# Editing a minibinder against a fungal flavoprotein

The target is a flavoprotein from Basidiomycota, or possibly one domain of it. Its site combines a largely nonpolar stretch of β-strands with neighbouring loops and helices.

Target sequence: MHGNKAPIASYPVVKPDDLTRFDGFVMGFPTRYGRAPAQVSSFFDATGGLWMKGALVGKFATVFTSTASQHGGQETTALTTMPFFAHHGIIYVPIGFQNKELSDIATVGGGSAWGGGTVAGGDGALQPTSNDLAVAKGQGTFFAKVVGQYVKGAQ

Starting minibinder, 63 residues: QDPEYAVARSAPSSDGSVAYAVIDLGIPVFSIPSDDPADDALVERLQELAEEIVEGILEELDQ

The predicted pose of the binder on its target:
Amino acid sequence: MHGNKAPIASYPVVKPDDLTRFDGFVMGFPTRYGRAPAQVSSFFDATGGLWMKGALVGKFATVFTSTASQHGGQETTALTTMPFFAHHGIIYVPIGFQNKELSDIATVGGGSAWGGGTVAGGDGALQPTSNDLAVAKGQGTFFAKVVGQYVKGAQ
Amino acid sequence: QDPEYAVARSAPSSDGSVAYAVIDLGIPVFSIPSDDPADDALVERLQELAEEIVEGILEELDQ
């Protein structure tokens, strides 16, 4: 029984200016041919005013993704987002291999050293494994620790 | 379709509170008609992962 989160229709729709309200953000998007879908690029394209002000400098980001297949963009989807973070001065937080579930070679895994992930299969039938969920939870915990230490240290 | 997000909340505000966003940018396929069930599943899986990420954030904030 995971924490009670509202269904996606209950969540506020994010706009680029909303990023200024957070010290860190965890961005999730499905892969399209190993990179984020075009709609994510459109979201990024709308950040020009934030870039001019340096409004995102020193904020933190990390990425999670979903793929239809193994070898389907588990690493490259996050990797190809790095130029956007770098141009804004956003600090990326990878997870490395601190979550032992990433080392499991007995089951299909969707995550990577960059962040959480899951493989849905070509017909969409695969559910996130317990390993995928553990990695996602660990990503959240580590991200909160890193950002929290930074904010407290900067006071 | 517009991006959506889950917001993880800190404890009641004080100076130095950390604010997080978990942004689920699930994207329907709309430039190519899709009845591919994997497309819908990819978005649903992001929501499932986002819930666990938020749980991890909230557990850290409880410390």

At the start, the binder's helix lays L42, L46, L49 and I53 across the surface around target P30 and F64, while binder D39 and E59 form salt bridges with target R32 and K137. All structures and binding changes here are computed, not measured. Each variant is built from, and compared with, the baseline: the best design so far.

## Variant 1

Problem: My budget covers only variants that improve predicted binding. Does S10P with A19R qualify?

Solution: It qualifies; predicted binding goes up. Binder A19, on the second strand, has no stable contact, whereas R19 forms a salt bridge with target D23 and backbone hydrogen bonds with D23 and G24. The binder shifts, adding hydrogen bonds to target Y11, V14 and G148. Position 10 makes no lasting contact either way, so new strand pairing around R19 is a plausible cause, though neither edit is tested alone. Both enter the baseline.

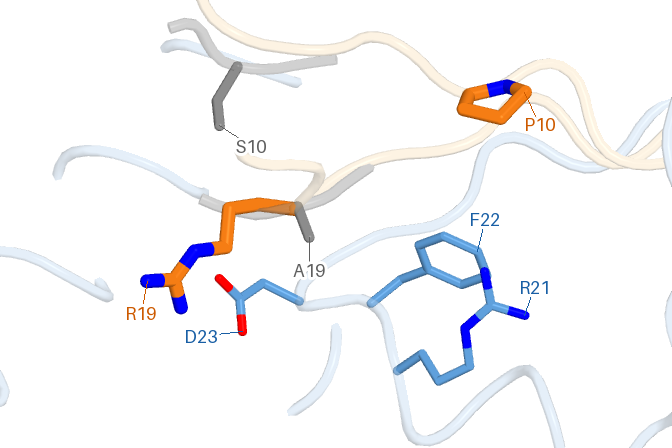
A19R and S10P with target R21, F22 and D23; old side chains are gray, new ones orange and target residues blue. Each close-up shows one of several predicted models, with close polar atoms joined by dashes; a bond that most other predictions lack is treated as absent in the text.

## Variant 2

Problem: How is predicted binding affected by D40I?

Solution: It isn't, really. Neither aspartate nor isoleucine at this binder helix position holds a target contact, so the added hydrophobic surface probably has nothing to bury against. The baseline stays.

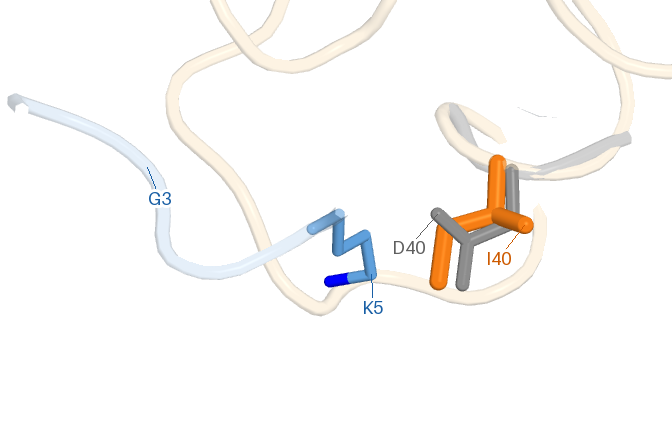
D40I with target G3 and K5.

## Variant 3

Problem: Would D2E, L25Y, L42R and L49V together help or hurt the modelled interaction?

Solution: Neither, really. In the binder's loop, Y25 keeps leucine's nonpolar partners and adds target G28 and Q39. On the helix, R42 leaves target P30 and sits near the like charge of target R32, while the shorter V49 loses target G117 and A136. Binder E2 has no stable contact. Gains and losses may cancel, and no edit is kept.

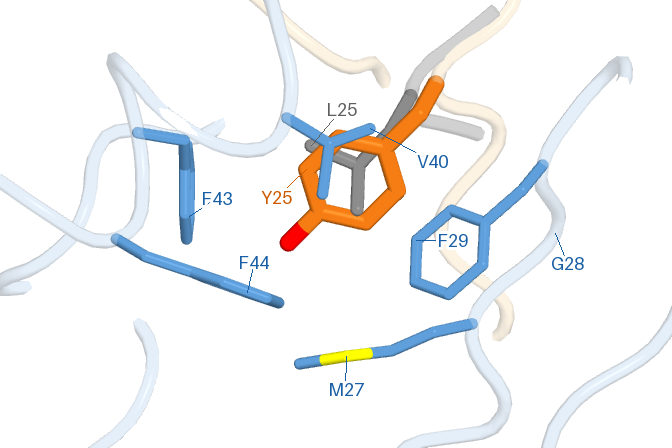
L25Y with target M27, F29, V40 and F43.

## Variant 4

Problem: Could you kindly tell me whether R45H improves predicted affinity?

Solution: Yes, predicted affinity improves. On the binder's helix, H45 keeps arginine's contacts with target T118, L126, Q127 and P128. It gives up a hydrogen bond to target G124 but gains one to T118 and rests against A120. The compact polar ring seems to fit this strand and loop junction better than a long, flexible chain. R45H joins the baseline.

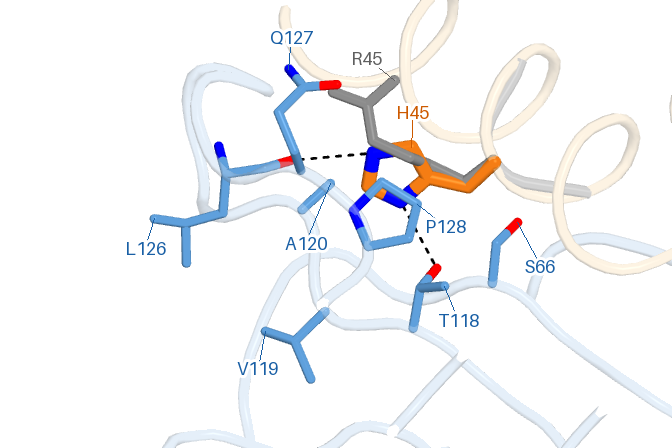
R45H with target T118, A120, L126, Q127 and P128.

## Variant 5

Problem: Evaluate the effect of R19P with H45R on computed affinity.

Solution: Computed affinity decreases sharply. Binder P19 loses the bonds to target D23 and G24, the binder shifts, and its A6 no longer pairs with target V14. Proline lacks a backbone NH, so it likely disrupts strand pairing. H45R also undoes the previous gain, so proline cannot take all the blame. Both are discarded.

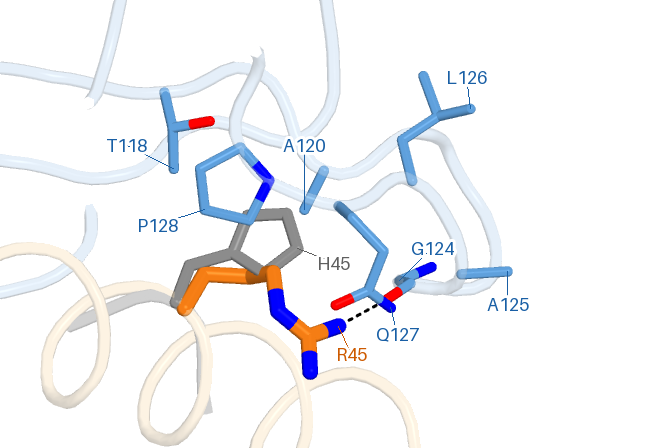
H45R with target T118, G124, Q127 and P128.

## Variant 6

Problem: I can afford only predicted improvements. Does the set R9Y, Y20F, L25F and D40I qualify?

Solution: It doesn't; predicted binding is flat. Binder Y9 still lies against target Y11, and binder F20 against target F143, A144 and V147, but both positions lose hydrogen bonds. Binder F25 adds target G28, while I40 remains unengaged. Preserved packing may explain the tolerance. The baseline stands.

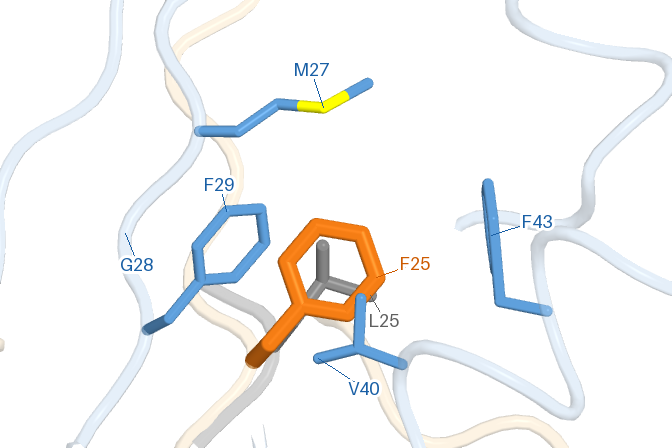
L25F with target M27, G28, F29, V40 and F43.

## Variant 7

Problem: How does E52H affect modelled binding?

Solution: Hardly at all. On the binder's helix, histidine keeps glutamate's contacts with target L133 and K137 and loses A136. Binder E52 has no salt bridge to that lysine, which may be why its charge is dispensable. The edit is not kept.

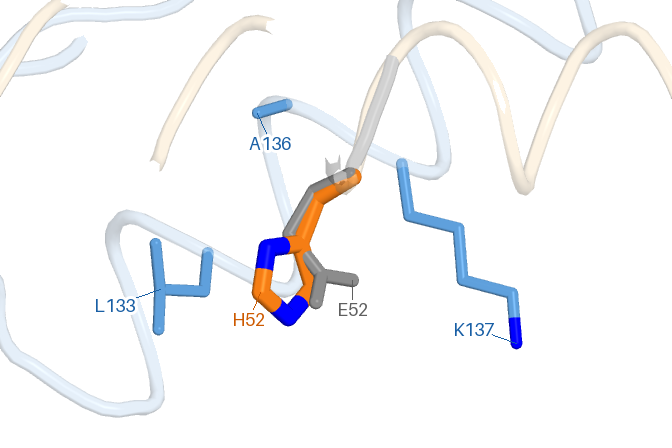
E52H with target L133, A136 and K137.

## Variant 8

Problem: Would L25F alone help or hurt the predicted interaction?

Solution: Neither. Like leucine, phenylalanine sits among target M27, F29, V40 and F43, and it also presses on G28. Elsewhere, binder V18 changes partners and binder A6 loses target F43. Leucine apparently fills this hydrophobic patch well enough, and it stays in the baseline.

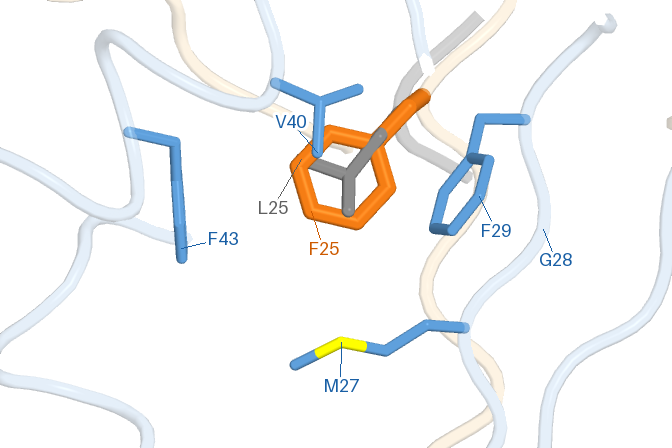
L25F among target M27, F29, V40 and F43.

## Variant 9

Problem: I would be obliged to know whether P3D, Y20F, I27G and L42M together improve predicted affinity.

Solution: Yes, predicted affinity improves. On the binder's helix, flexible M42 retains target P30, S66 and T67 and also reaches A68. Binder F20 loses tyrosine's hydrogen bonds but meets target G24. In the binder's loops, G27 gives up target I8 and only grazes Q39, and position 3 remains unengaged. Methionine's reach may help, but no edit is isolated. All four enter the baseline.

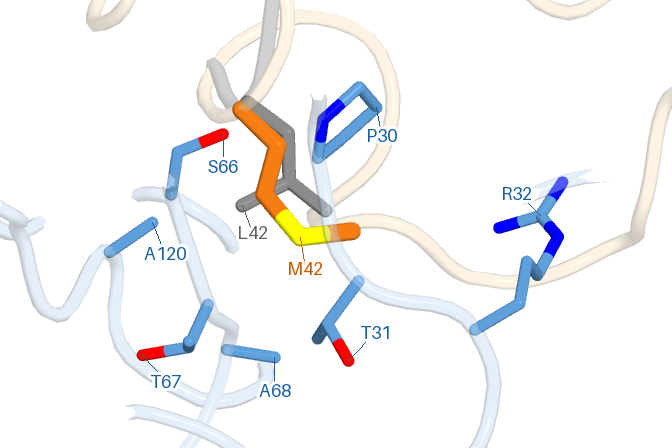
L42M with target P30, S66, T67 and A68.

## Variant 10

Problem: Evaluate the combined effect of R9K, L25V, F30H and E55A on predicted affinity.

Solution: Predicted affinity decreases. Binder V25 keeps target V40 but loses M27, F29 and F43. Binder H30 gives up phenylalanine's packing against target P30, R32 and P37, and nearby hydrogen bonds to target Q39 disappear. Binder A55 scarcely reaches target K137, while binder K9 still meets target Y11. Lost nonpolar packing in the loop is a likely cause, though the edits are not separated. None is kept.

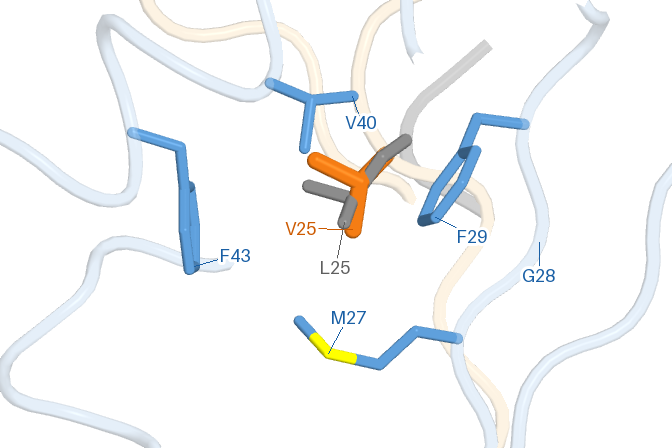
L25V with target M27, F29, V40 and F43.

## Variant 11

Problem: Only predicted gains fit my budget. Does I32D with L46Y qualify?

Solution: It doesn't; predicted binding goes down. In the binder's loop, I32 touches target A38 and hydrogen-bonds through its backbone to target R32; aspartate does neither. On the helix, Y46 keeps most of leucine's partners but loses target T65 and S66. Either the new charge or the bulky ring could be responsible. The baseline is unchanged.

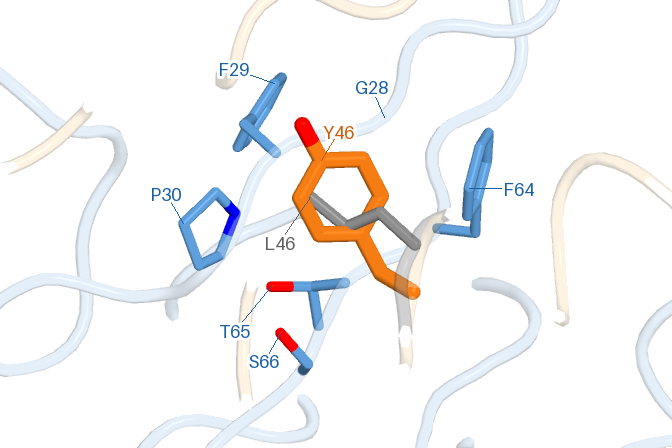
L46Y with target F29, P30, F64, T65 and S66.

## Variant 12

Problem: How is computed binding affected by D2P?

Solution: Not appreciably. Neither residue has a stable target contact, so stiffening the binder's N-terminal loop probably matters little to the interface. D2 stays.

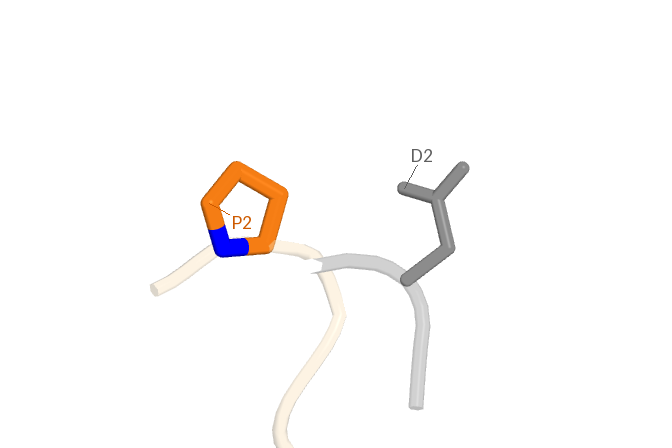
D2P, with the old binder laid onto the new pose and no target residue near enough to draw.

## Variant 13

Problem: Would L25A with A38V help or hurt the modelled interaction?

Solution: It is predicted to hurt. Binder A25 keeps its backbone pairing with target G28 but loses all packing against M27, F29, V40 and F43. On the helix, binder V38 keeps target A68 and adds G122 and G124. The emptied hydrophobic patch looks the likelier cause, echoing variant 10. Neither edit is kept.

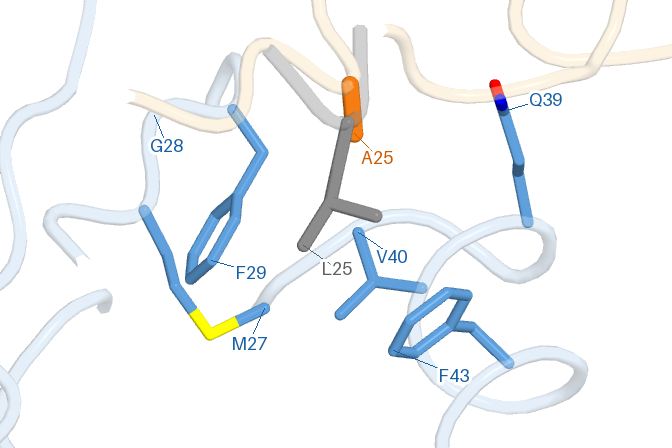
L25A with target M27, G28, F29, V40 and F43.

## Variant 14

Problem: Please tell me whether G26Y improves predicted affinity.

Solution: No, predicted affinity drops. The backbone of binder G26 hydrogen-bonds to target Q39, whereas tyrosine only brushes target P30 and Q39. Binder V29 and S31 lose their backbone bonds to Q39 too. Glycine may permit a loop shape that a large side chain disturbs, and it stays.

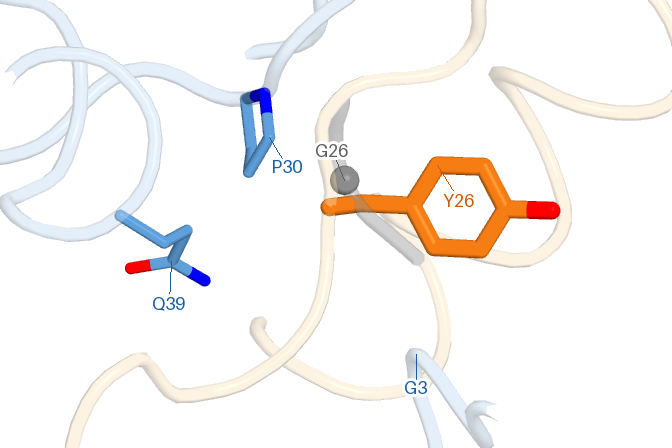
G26Y with target G3, P30 and Q39.

## Variant 15

Problem: Evaluate how E4Y, R19Y, V22Y and L49F together affect computed affinity.

Solution: Computed affinity decreases greatly. On the binder's second strand, Y19 loses backbone pairing with target G24, and Y22 keeps target F64 but loses V26. Binder L25 also parts from target M27 and F29. Contacts do grow elsewhere: binder F49 adds target G116 and D132, and binder Y4 reaches target Q39. Larger rings around target F64 may crowd the strand out of place, but no single edit can be blamed. All are discarded.

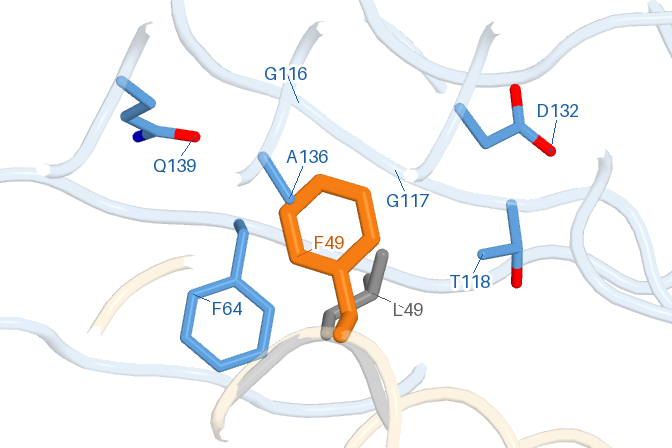
L49F with target F64, G116, T118, D132 and A136.

## Variant 16

Problem: I can fund only better predicted binding. Does V7R with S31R qualify?

Solution: It doesn't; predicted binding is level. On the binder's first strand, R7 extends beyond valine's partner, target Y11, to I8, A9 and V13, and hydrogen-bonds to the Y11 backbone. Binder R31 keeps the backbone bond to target Q39 but loses serine's side-chain bond. The effects may offset each other or simply be small. The baseline holds.

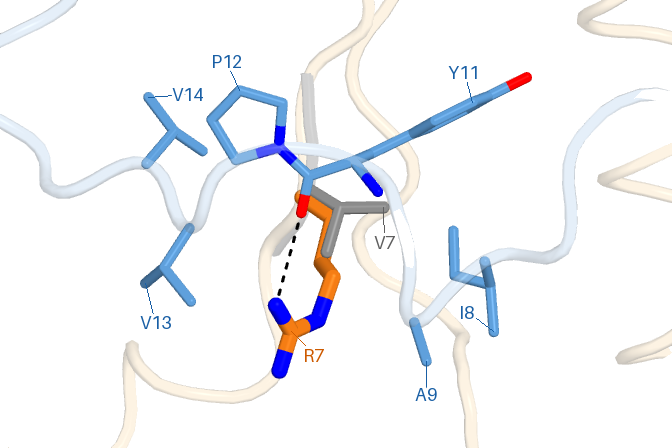
V7R with target I8, A9, Y11 and V13.

## Variant 17

Problem: How does A38V alone affect predicted binding?

Solution: It doesn't, really, and it is not kept. Binder V38 adds target G124 to alanine's contact with A68, without evident benefit. This points to L25A as the source of the loss in variant 13.

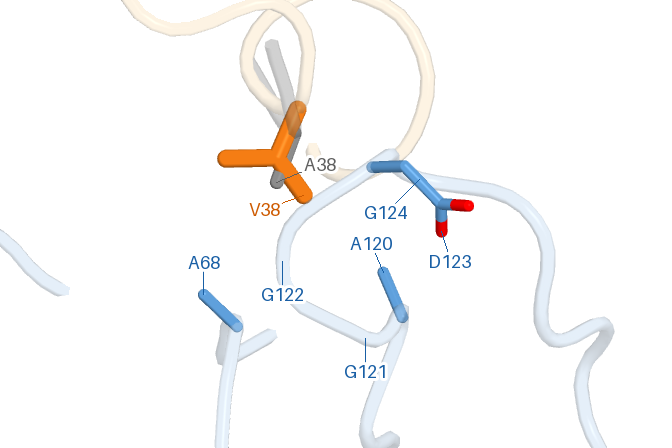
A38V with target A68, G122 and G124.

## The resulting design

The best design is variant 9, whose predicted binding is far better than the starting design's and whose interface is modelled with confidence. It carries P3D, S10P, A19R, Y20F, I27G, L42M and R45H.

Final sequence: QDDEYAVARPAPSSDGSVRFAVIDLGGPVFSIPSDDPADDAMVEHLQELAEEIVEGILEELDQ

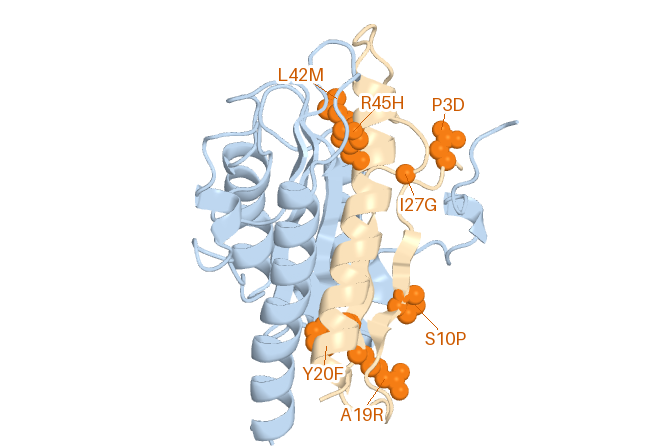
The final complex, with the target pale blue, the binder pale orange and side chains that differ from the start as orange spheres.

## What this target wants

The predictions favor backbone pairing: binder R19, A21, I23 and L25 run along target D23 to G28, and binder A6 and A8 pair with target V14 and P12. The salt bridge from R19 is absent in the final design, so its backbone may matter more than its charge.

In the binder's loop, they favor a large hydrophobic side chain at 25 against target M27, F29, V40 and F43; leucine suffices, and aromatics bring no clear gain. They also favor glycine at 26 beside target Q39 and, less certainly, nonpolar residues at 30 and 32.

Along the binder's helix, the clearest preference is histidine over arginine at 45, beside target T118. Nonpolar M42, L46, L49 and I53 cover the surface around target P30 and F64, flanked by acidic D39 and E59 facing target R32 and K137.

The predictions argue against shrinking binder position 25 or putting bulk at 26. From combined edits only, they also caution against proline at 19, aspartate at 32 and aromatic rings at 19, 22, 46 or 49. The edits tried at binder positions 2, 38, 40 and 52 offer no predicted gain.